Reading a nanobody against a helicase loader, one mutation at a time

The target is a replicative helicase loader/inhibitor from Bacillota, and the binder is a nanobody, a single antibody domain that reaches out with three loops, CDR1 to CDR3. Here are the two chains, each numbered sequentially from its first residue.

Target: MTNEQCQKMLDIIVGVYPSFLNGRDPKIVFRAWYRYLKDSDYEDTMKNLDKWIEENTYPPTIRDIKPWDPYAGLRKQ
Starting binder: EVQLVESGGGLVQPGGSLRLSCAASGVTSSYSGMGWFRQAPGKGREFVATHERRRSIYRTNYADSVKGRFTISRDNAGNSVYLQMNSLRAEDTAVYYCLFDPDIGGSLYEYNQYWGQGTQVTVSS

Predicted starting complex, target first:
């Protein structure tokens, strides 16, 4: 995903979960999340986020929404 | 050491059905994935279907070529995955490989993915 896509995703999380930032600097949160999600597909991440929001009252961690890459082992070979 | 035991392959006529099973040994986390890839002669491994789990959240994905004909399912313990294959076609002929990732989305640096030895599916009249 791009920088802009990651920001759009985080804006949704902040909008849905008032406790997500918990007083932290949004720029620091963005840099941490982008580091882990920059190589992830935006649409797949957003599908996971939408499902999370439907079923959970607390904000996700990165791991709760980061898409699975079933091709990773094939690329290493 | 994780081991995968695949079963359910065989020879069927076009339009027939098969059910593949794969059992993984070892402990799974709340963040685990299982799925199926296939390899026809002279081709690379092709995505078929995946089932990913994140705590209470489950998501399945299918290749367009199998959508509506194949169904992936997973047992309650999450250590076994099944592929129900209906309306089989000659183009479905391949070796089917089970994929298991016991801890998805947890590592930036490495992916621990395990593959079965494969089970042959042959669709022929």
């Amino acid at each position: 995903m791009t920088n802009e896509q990651c920001q759009k995703m985080l804006d949704i999380i902040v909008g849905v979960y008032p406790s997500f930032l918990n007083g932290r600097d949004p720029k620091i949160v963005f840099r941490a999340w982008y580091r882990y999600l920059k190589d992830s597909d935006y649409e797949d991440t957003m599908k996971n986020l939408d499902k999370w929001i439907e079923e959970n009252t607390y904000p996700p961690t990165i791991r709760d929404i980061k898409p699975w890459d079933p091709y990773a082992g094939l690329r290493k070979q | 050491e994780v081991q995968l035991v695949e079963s359910g392959g065989g020879l069927v006529q076009p339009g027939g059905s098969l059910r593949l099973s794969c059992a993984a040994s070892g402990v799974t986390s709340s963040y685990s994935g299982m799925g199926w890839f296939r390899q026809a002669p002279g081709k690379g491994r092709e995505f078929v279907a995946t089932h990913e789990r994140r705590r209470s959240i489950y998501r399945t994905n299918y290749a367009d070529s199998v959508k509506g004909r194949f169904t992936i399912s997973r047992d309650n313990a999450g250590n076994s995955v099944y592929l129900q294959m209906n309306s089989l076609r000659a183009e479905d002929t391949a070796v089917y490989y089970c994929l298991f990732d016991p801890d998805i989305g947890g590592s930036l640096y490495e992916y621990n993915q395990y593959w079965g030895q494969g089970t042959q599916v042959t669709v022929s009249s």

What chemical problem does this site pose? The target offers a mixed surface. Helix residues D44, K47, K51, E55, R63 and D64 scatter positive and negative charges close together, so a charged binder residue may find a partner and a rival side by side. Next to them runs a loop with W68 and P70, broad and greasy, but with polar backbone exposed. Beyond it lie Y71, A72 and L74. The starting binder sets CDR1 and CDR2 over the charged helices, CDR3 over R63 and the loop, and framework residues such as F37 and W115 against the far end. Which side chains suit which patch? Bear in mind that the structures and effects discussed here are computed, not measured: they are plausible predictions from a model, and nobody has verified them.

1. If R54Y went into the binder, would the complex with the target be more or less stable? About equally stable, by prediction. Position 54 is in CDR2. The arginine lies against the target's D64 and P67 and hydrogen-bonds to the backbone of K66. The tyrosine trades these for N48, D64 and the backbone of W68. One modest set of contacts seems to replace another, and the working design stays as it was.

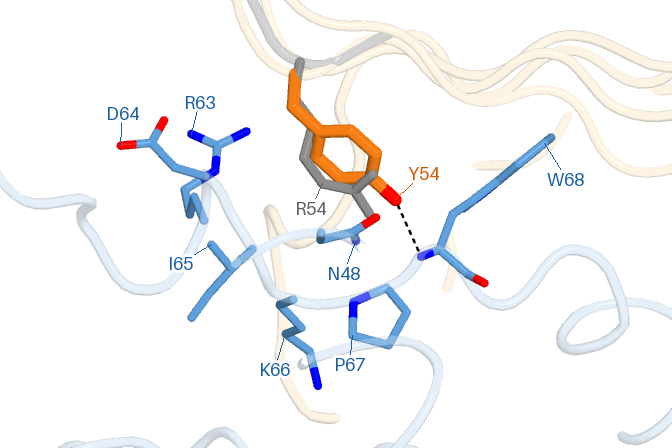
Close-up of R54Y, with the old side chain gray, the new one orange and target residues, including N48, D64, K66 and W68, in blue. Throughout, dashed lines are the polar contacts of just the one model drawn; the text counts only contacts that most of the models share.

2. Does G106Y cost us anything in binding to the target? No cost; predicted binding holds. Glycine 106, in CDR3, has no side chain to offer and only grazes the target's R63. Tyrosine covers R63 properly, yet in the model I104 loses its backbone hydrogen bond to that same R63, and Y109 loses its bond to the target's R35. The gain is probably offset by these losses. The working design is unchanged.

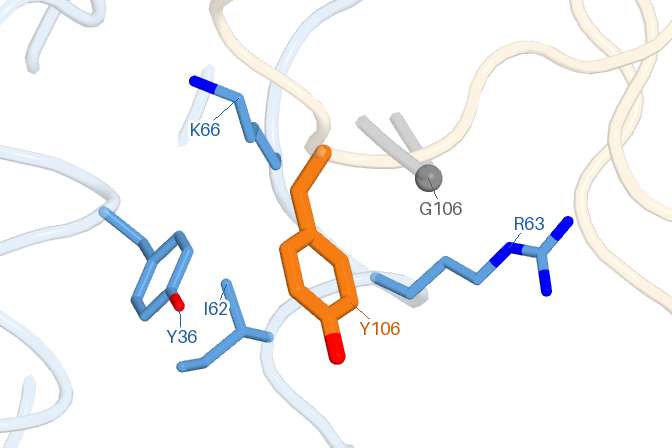
Close-up of G106Y, with target residues Y36, I62, R63 and K66.

3. State how the S56N + R59T + I104F substitution alters the interaction between the binder and the target. It is predicted to be enhanced. In CDR2, N56 gains a hydrogen bond to the target's own N56, while T59 gives up arginine's salt bridge with D44 and its contacts with K47 and N48. In CDR3, F104 keeps the backbone bond to R63 and its place against W68, now with an aromatic ring. Losing a salt bridge looks costly, but that arginine also sat near the like-charged K47, which may have limited its worth. The three mutations arrive together, so none can claim the credit. All three join the working design.

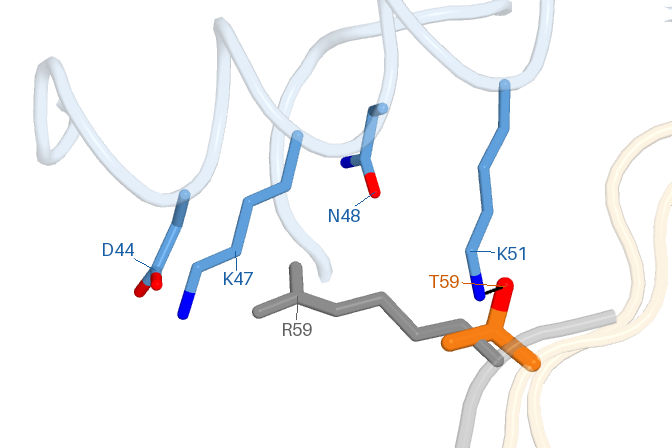
Close-up of R59T, with target residues D44, K47, N48 and K51.

4. Assess whether R54Y damages binding to the target, now that the background has changed. It doesn't; binding is predicted to improve. Tyrosine 54 hydrogen-bonds to the target's N48 and to the backbone of W68, and rests on N48, D64 and P67. Its neighbors shift too: I57 reaches N48, T59 bonds to N48, and the backbone of T60 bonds to K47. The same mutation made little difference earlier, so its value seems to depend on the residues around it. Y54 is carried forward.

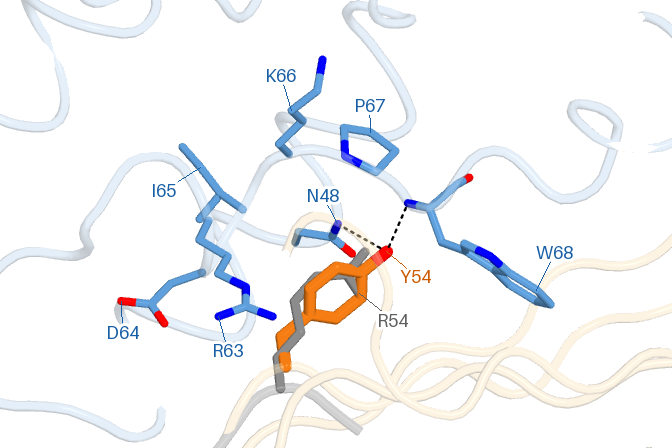
Close-up of R54Y in the new background, with target residues N48, D64, K66, P67 and W68.

5. Does D101L hurt the binder's binding? Yes, the model expects it to hurt badly. Aspartate 101, in CDR3, hydrogen-bonds to the target's W68 and lies against it. Leucine is similar in size but has no polar group, so it cannot make that bond, and the model no longer settles on a reliable placement for the complex. The likely lesson is that W68 wants a polar partner here as well as greasy cover. The working design keeps D101.

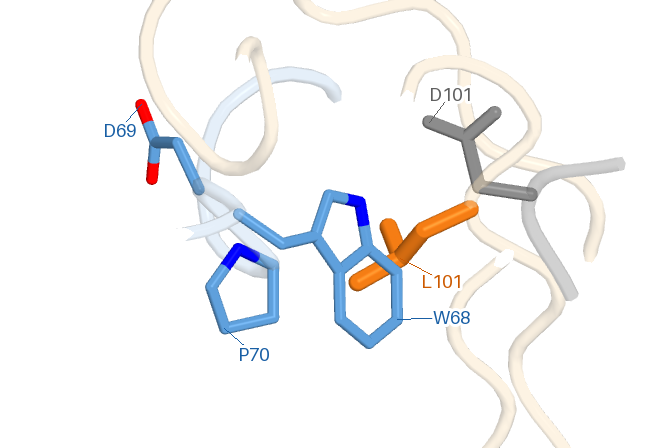
Close-up of D101L laid onto the earlier design's pose, with target residues W68, D69 and P70.

6. If Y54P + Y58R + F104L went into the binder, would the complex with the target be more or less stable? Far less stable, by prediction. Proline 54 keeps only a glancing touch on D64, where tyrosine had bonded to N48 and the W68 backbone. R58 loses the backbone bond to K51. L104 still meets W68 but loses the backbone bond to R63. Proline's small, nonpolar side chain cannot replace tyrosine's hydrogen bonds, though the three changes cannot be weighed separately. The working design stands.

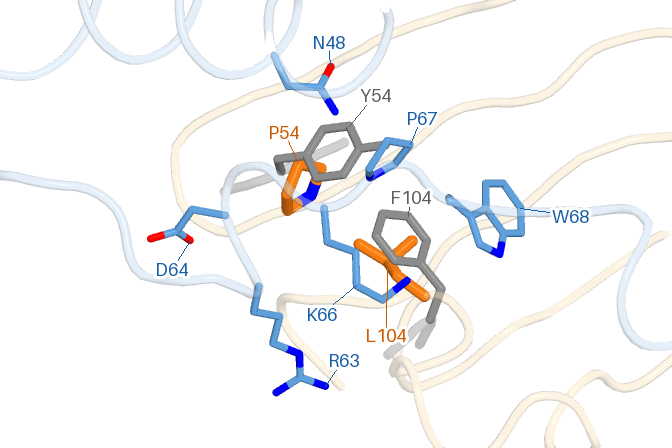
Close-up of Y54P and F104L, with target residues N48, R63, D64, P67 and W68.

7. Does Y31R + Y58S + D103E cost us anything in binding to the target? Yes, much of the binding is predicted to be lost. In the working design, Y31 of CDR1 covers R63 and D64 and hydrogen-bonds to D64, Y58 gives a backbone bond to K51, and D103 forms a salt bridge with R63. With all three replaced, no dependable arrangement emerges. R31 would bring positive charge toward the target's R63, a plausible problem, but the trio hides each mutation's share. None is kept.

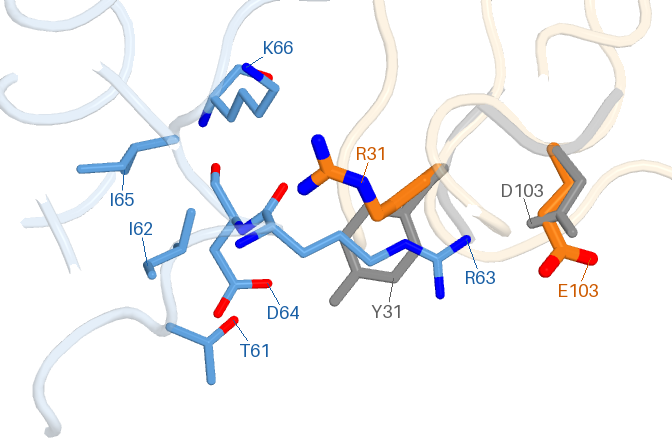
Close-up of Y31R and D103E laid onto the earlier design's pose, with target residues R63, D64 and K66.

8. State how the Y58H substitution alters the interaction between the binder and the target. It is predicted to be greatly diminished. This time position 58, in CDR2, changes alone. Its one listed contact is a backbone hydrogen bond to K51, which histidine could in principle also make, yet the model finds no trustworthy pose. The contacts don't explain why the tyrosine side chain matters so much. Y58 remains in the working design.

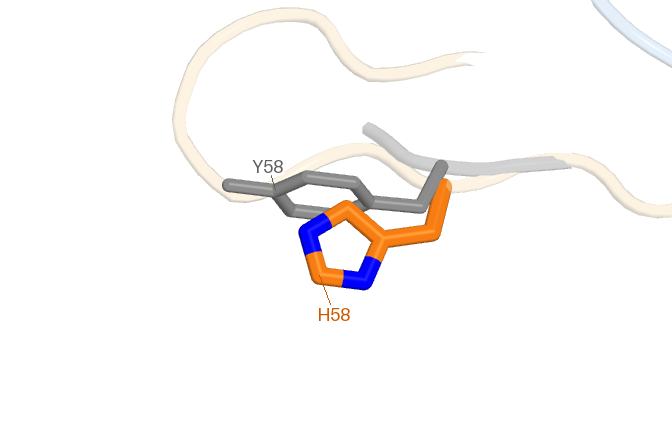
Close-up of Y58H laid onto the earlier design's pose, where no target residue is close enough to be drawn.

9. Assess whether Y31S + E52N + T59H damages binding to the target. It does; binding is predicted to suffer severely. Serine 31 is too small to cover R63 and D64 as tyrosine does. E52 normally lies against W68, and T59 touches K47 and bonds to N48; with asparagine and histidine there, the model cannot place the complex with confidence. Losing the aromatic ring at 31 is a reasonable suspect, not a proven one, since three positions change at once. The working design is untouched.

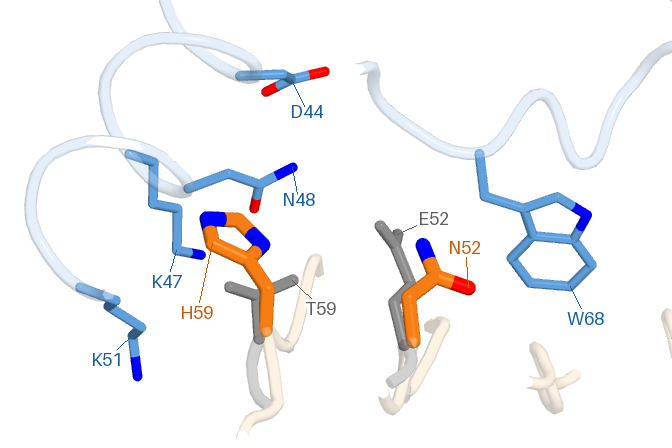
Close-up of E52N and T59H laid onto the earlier design's pose, with target residues K47, N48 and W68.

10. Does T59N hurt the binder's binding? Yes, and the predicted harm is large. Threonine 59 rests on the target's K47 and hydrogen-bonds to N48. Asparagine is also small, polar and uncharged, so one might expect a gentle swap, but the model gives no settled pose. The contacts offer no clear reason. What this single mutation does show is that being polar isn't enough at position 59. T59 stays.

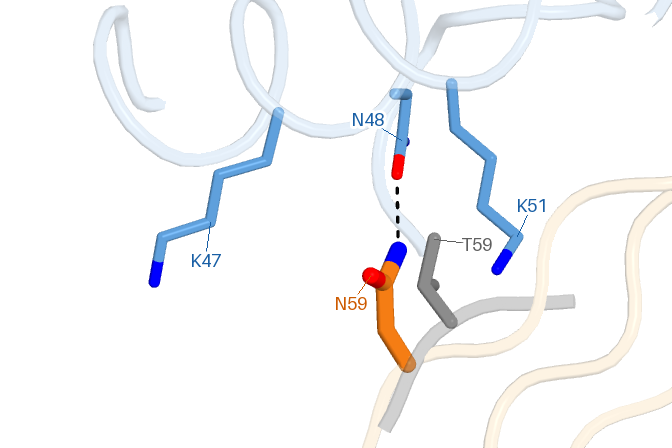
Close-up of T59N, with target residues K47, N48 and K51.

11. If Y54R + R55G + T59R went into the binder, would the complex with the target be more or less stable? Far less stable, by prediction. R54 recovers a bond to the K66 backbone, and R59 recovers its salt bridge with D44, again beside K47. But G55 has no side chain, so the working design's salt bridge from R55 to D64 and its contact with W52 vanish, as does the bond between binder N56 and target N56. The regained contacts evidently don't make up for the whole, though the blame can't be divided. The working design holds.

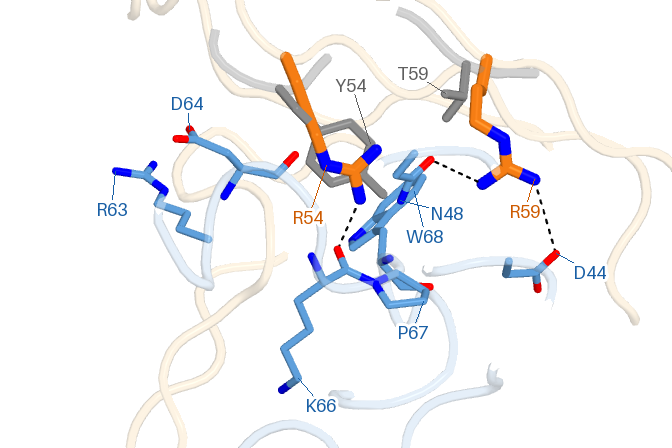
Close-up of Y54R and T59R, with target residues D44, N48, D64, K66 and W68.

12. Does Y31N + R55S + N56T cost us anything in binding to the target? Yes, a great deal of predicted binding is lost. N31 bonds to the backbone of R63 but no longer covers R63 and D64. S55 is too short and uncharged to hold D64, and T56 loses the hydrogen bond to the target's N56. Nearby, N61 and the backbone of T60 let go of K47. Lost charge pairing at 55 probably contributes, but the mutations aren't separated. None is carried forward.

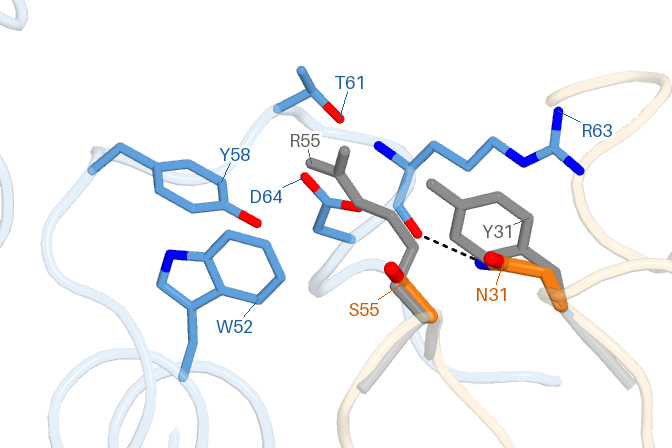
Close-up of Y31N and R55S, with target residues W52, R63 and D64.

13. State how the L99F + G106A + Q113H substitution alters the interaction between the binder and the target. It is predicted to be sharply diminished. All three lie in CDR3. L99 sits against W68 and P70, G106 only brushes R63, and Q113 hydrogen-bonds to the backbone of D69 and G73. After the change, no pose can be relied on. Phenylalanine is bulkier than leucine and may crowd the W68 and P70 pocket, but the trio cannot confirm it. The working design is retained.

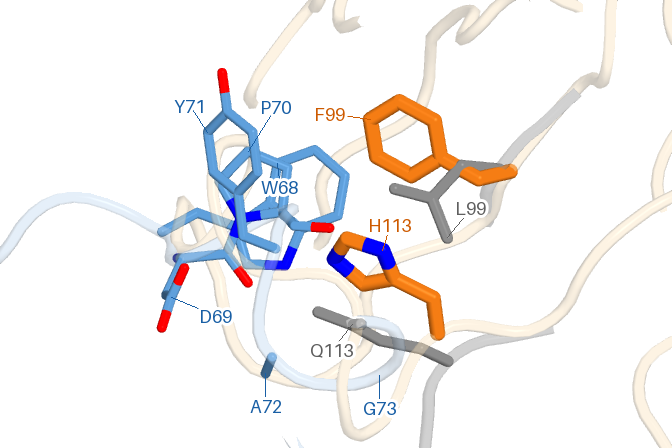
Close-up of L99F and Q113H laid onto the earlier design's pose, with target residues W68, D69, P70 and G73.

14. Assess whether Q113F damages binding to the target. It does; binding is predicted to suffer heavily. Here position 113 is tested alone. Glutamine's side chain bonds to the backbone of the target's D69 and G73. Phenylalanine has nothing polar to offer, so those bonds can't form, which is the likely reason the model loses its confident placement. Q113 stays in the working design.

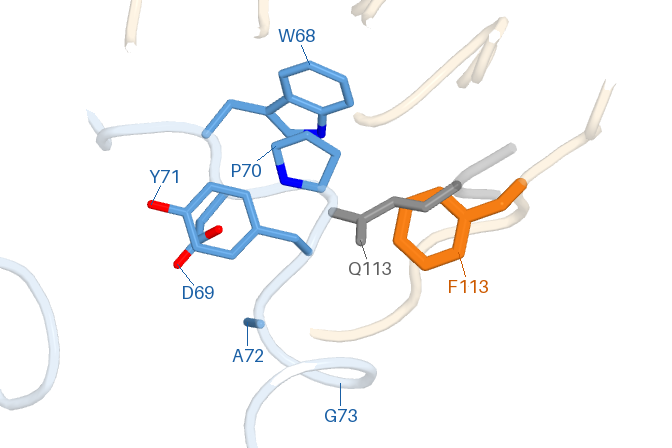
Close-up of Q113F, with target residues W68, D69, P70 and G73.

15. Does Y54H hurt the binder's binding? No, it is predicted to help. Histidine gives up tyrosine's contacts with N48 and P67 and its bond to the W68 backbone. In return it rests on D64 and I65 and bonds to the backbone of K66, while neighboring E52 gains a bond to the W68 backbone. The smaller, still aromatic and polar ring may fit better among these residues. H54 enters the working design.

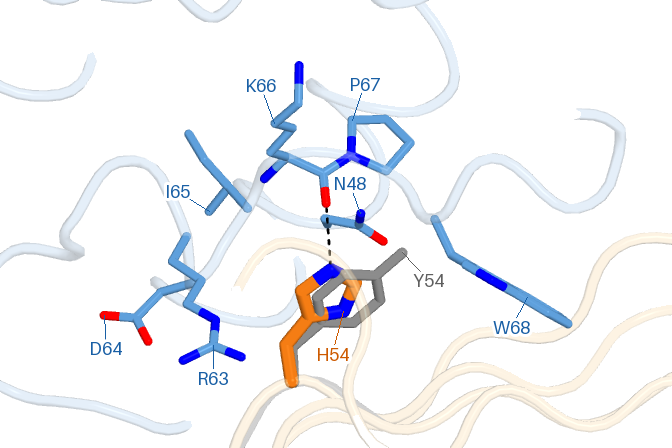
Close-up of Y54H, with target residues N48, D64, I65, K66 and W68.

16. If R55E + I57M + G105L went into the binder, would the complex with the target be more or less stable? Far less stable, by prediction. E55 puts a negative charge where R55 had paired with the negative D64, so attraction likely becomes repulsion. M57 keeps N48, K51 and W52 but loses E55 of the target. L105 gains cover on R63 and K66, yet F104 loses its backbone bond to R63. The charge reversal is the obvious suspect, but not an isolated one. The working design remains.

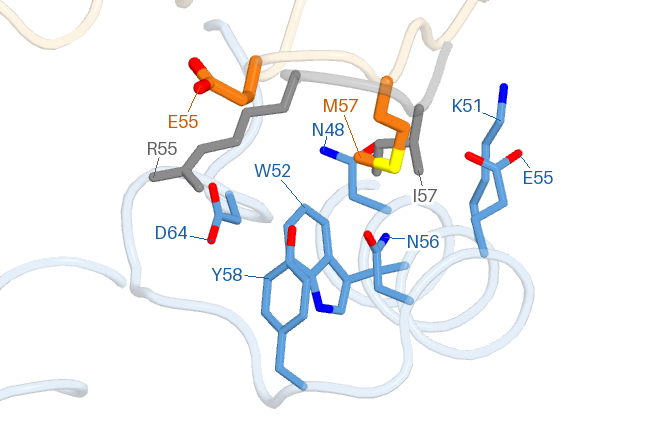
Close-up of R55E and I57M, with target residues N48, K51, W52, E55 and D64.

17. Does L99M cost us anything in binding to the target? Yes, some binding is predicted to be lost. Methionine, like leucine, is greasy and of similar size, and it still lies against W68 and P70. The listed contacts are the same before and after, so they don't explain the loss. L99 is kept.

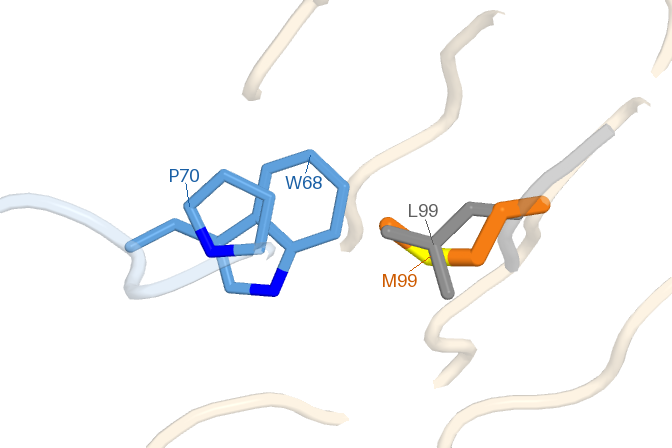
Close-up of L99M, with target residues W68 and P70.

18. State how the F104Q substitution alters the interaction between the binder and the target. It is predicted to be diminished. Glutamine still touches W68, but the backbone bond to R63 disappears, and H54 loses its contact with I65. Glutamine is polar and has no aromatic ring, so it is probably a poorer match for the tryptophan. F104 stays.

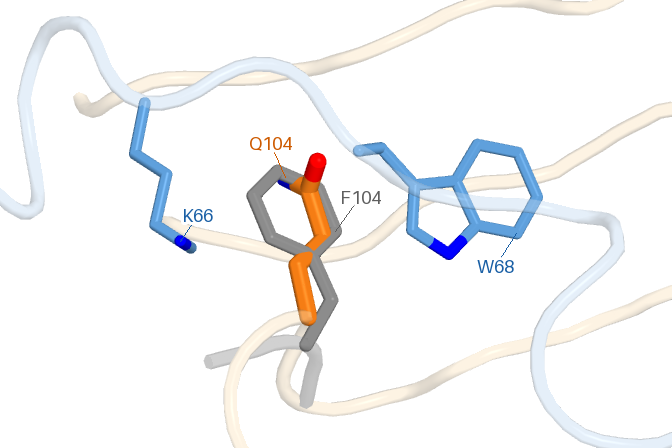
Close-up of F104Q, with target residues K66 and W68.

The best design overall is therefore the working design that carries R54H, S56N, R59T and I104F, and it is predicted to bind far better than the starting binder.

Final binder: EVQLVESGGGLVQPGGSLRLSCAASGVTSSYSGMGWFRQAPGKGREFVATHERHRNIYTTNYADSVKGRFTISRDNAGNSVYLQMNSLRAEDTAVYYCLFDPDFGGSLYEYNQYWGQGTQVTVSS

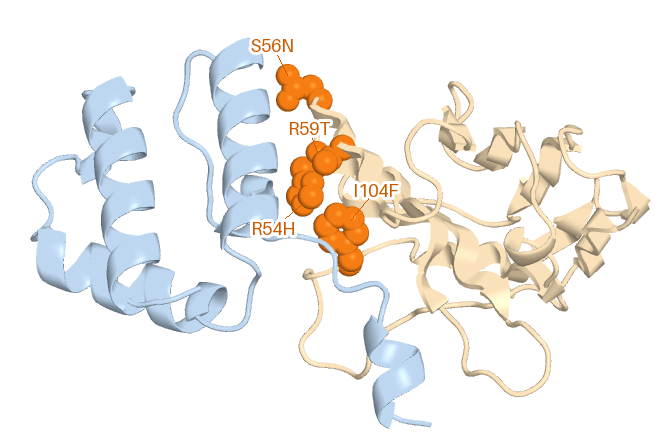
The whole final complex, with the target pale blue, the binder pale orange and the side chains that differ from the start shown as orange spheres.

So what does this target want from a binder? Around W68, the predictions favor a blend of greasy and polar. Leucine at 99 does better than methionine, phenylalanine at 104 does better than glutamine, and aspartate at 101 and glutamine at 113 supply hydrogen bonds that a purely greasy side chain cannot.

Over the charged helices, the predictions favor charges that meet their opposites: R55 facing D64, and D103 facing R63. Every replacement tried at these two positions came with other mutations and fared far worse, so their importance is likely but not isolated. The same doubt covers Y31, whose ring and hydrogen bond serve R63 and D64.

At 54, histidine is favored over tyrosine, and tyrosine over arginine only once the neighbors had changed. At 59, threonine is favored and asparagine is not, while arginine's return came only in a failed group. Y58 is best left alone, even though its contacts don't say why. Above all, the predictions advise against removing polar groups that hold the W68 loop, reversing a charge that is already paired, or assuming that a similar-looking side chain will do the same job.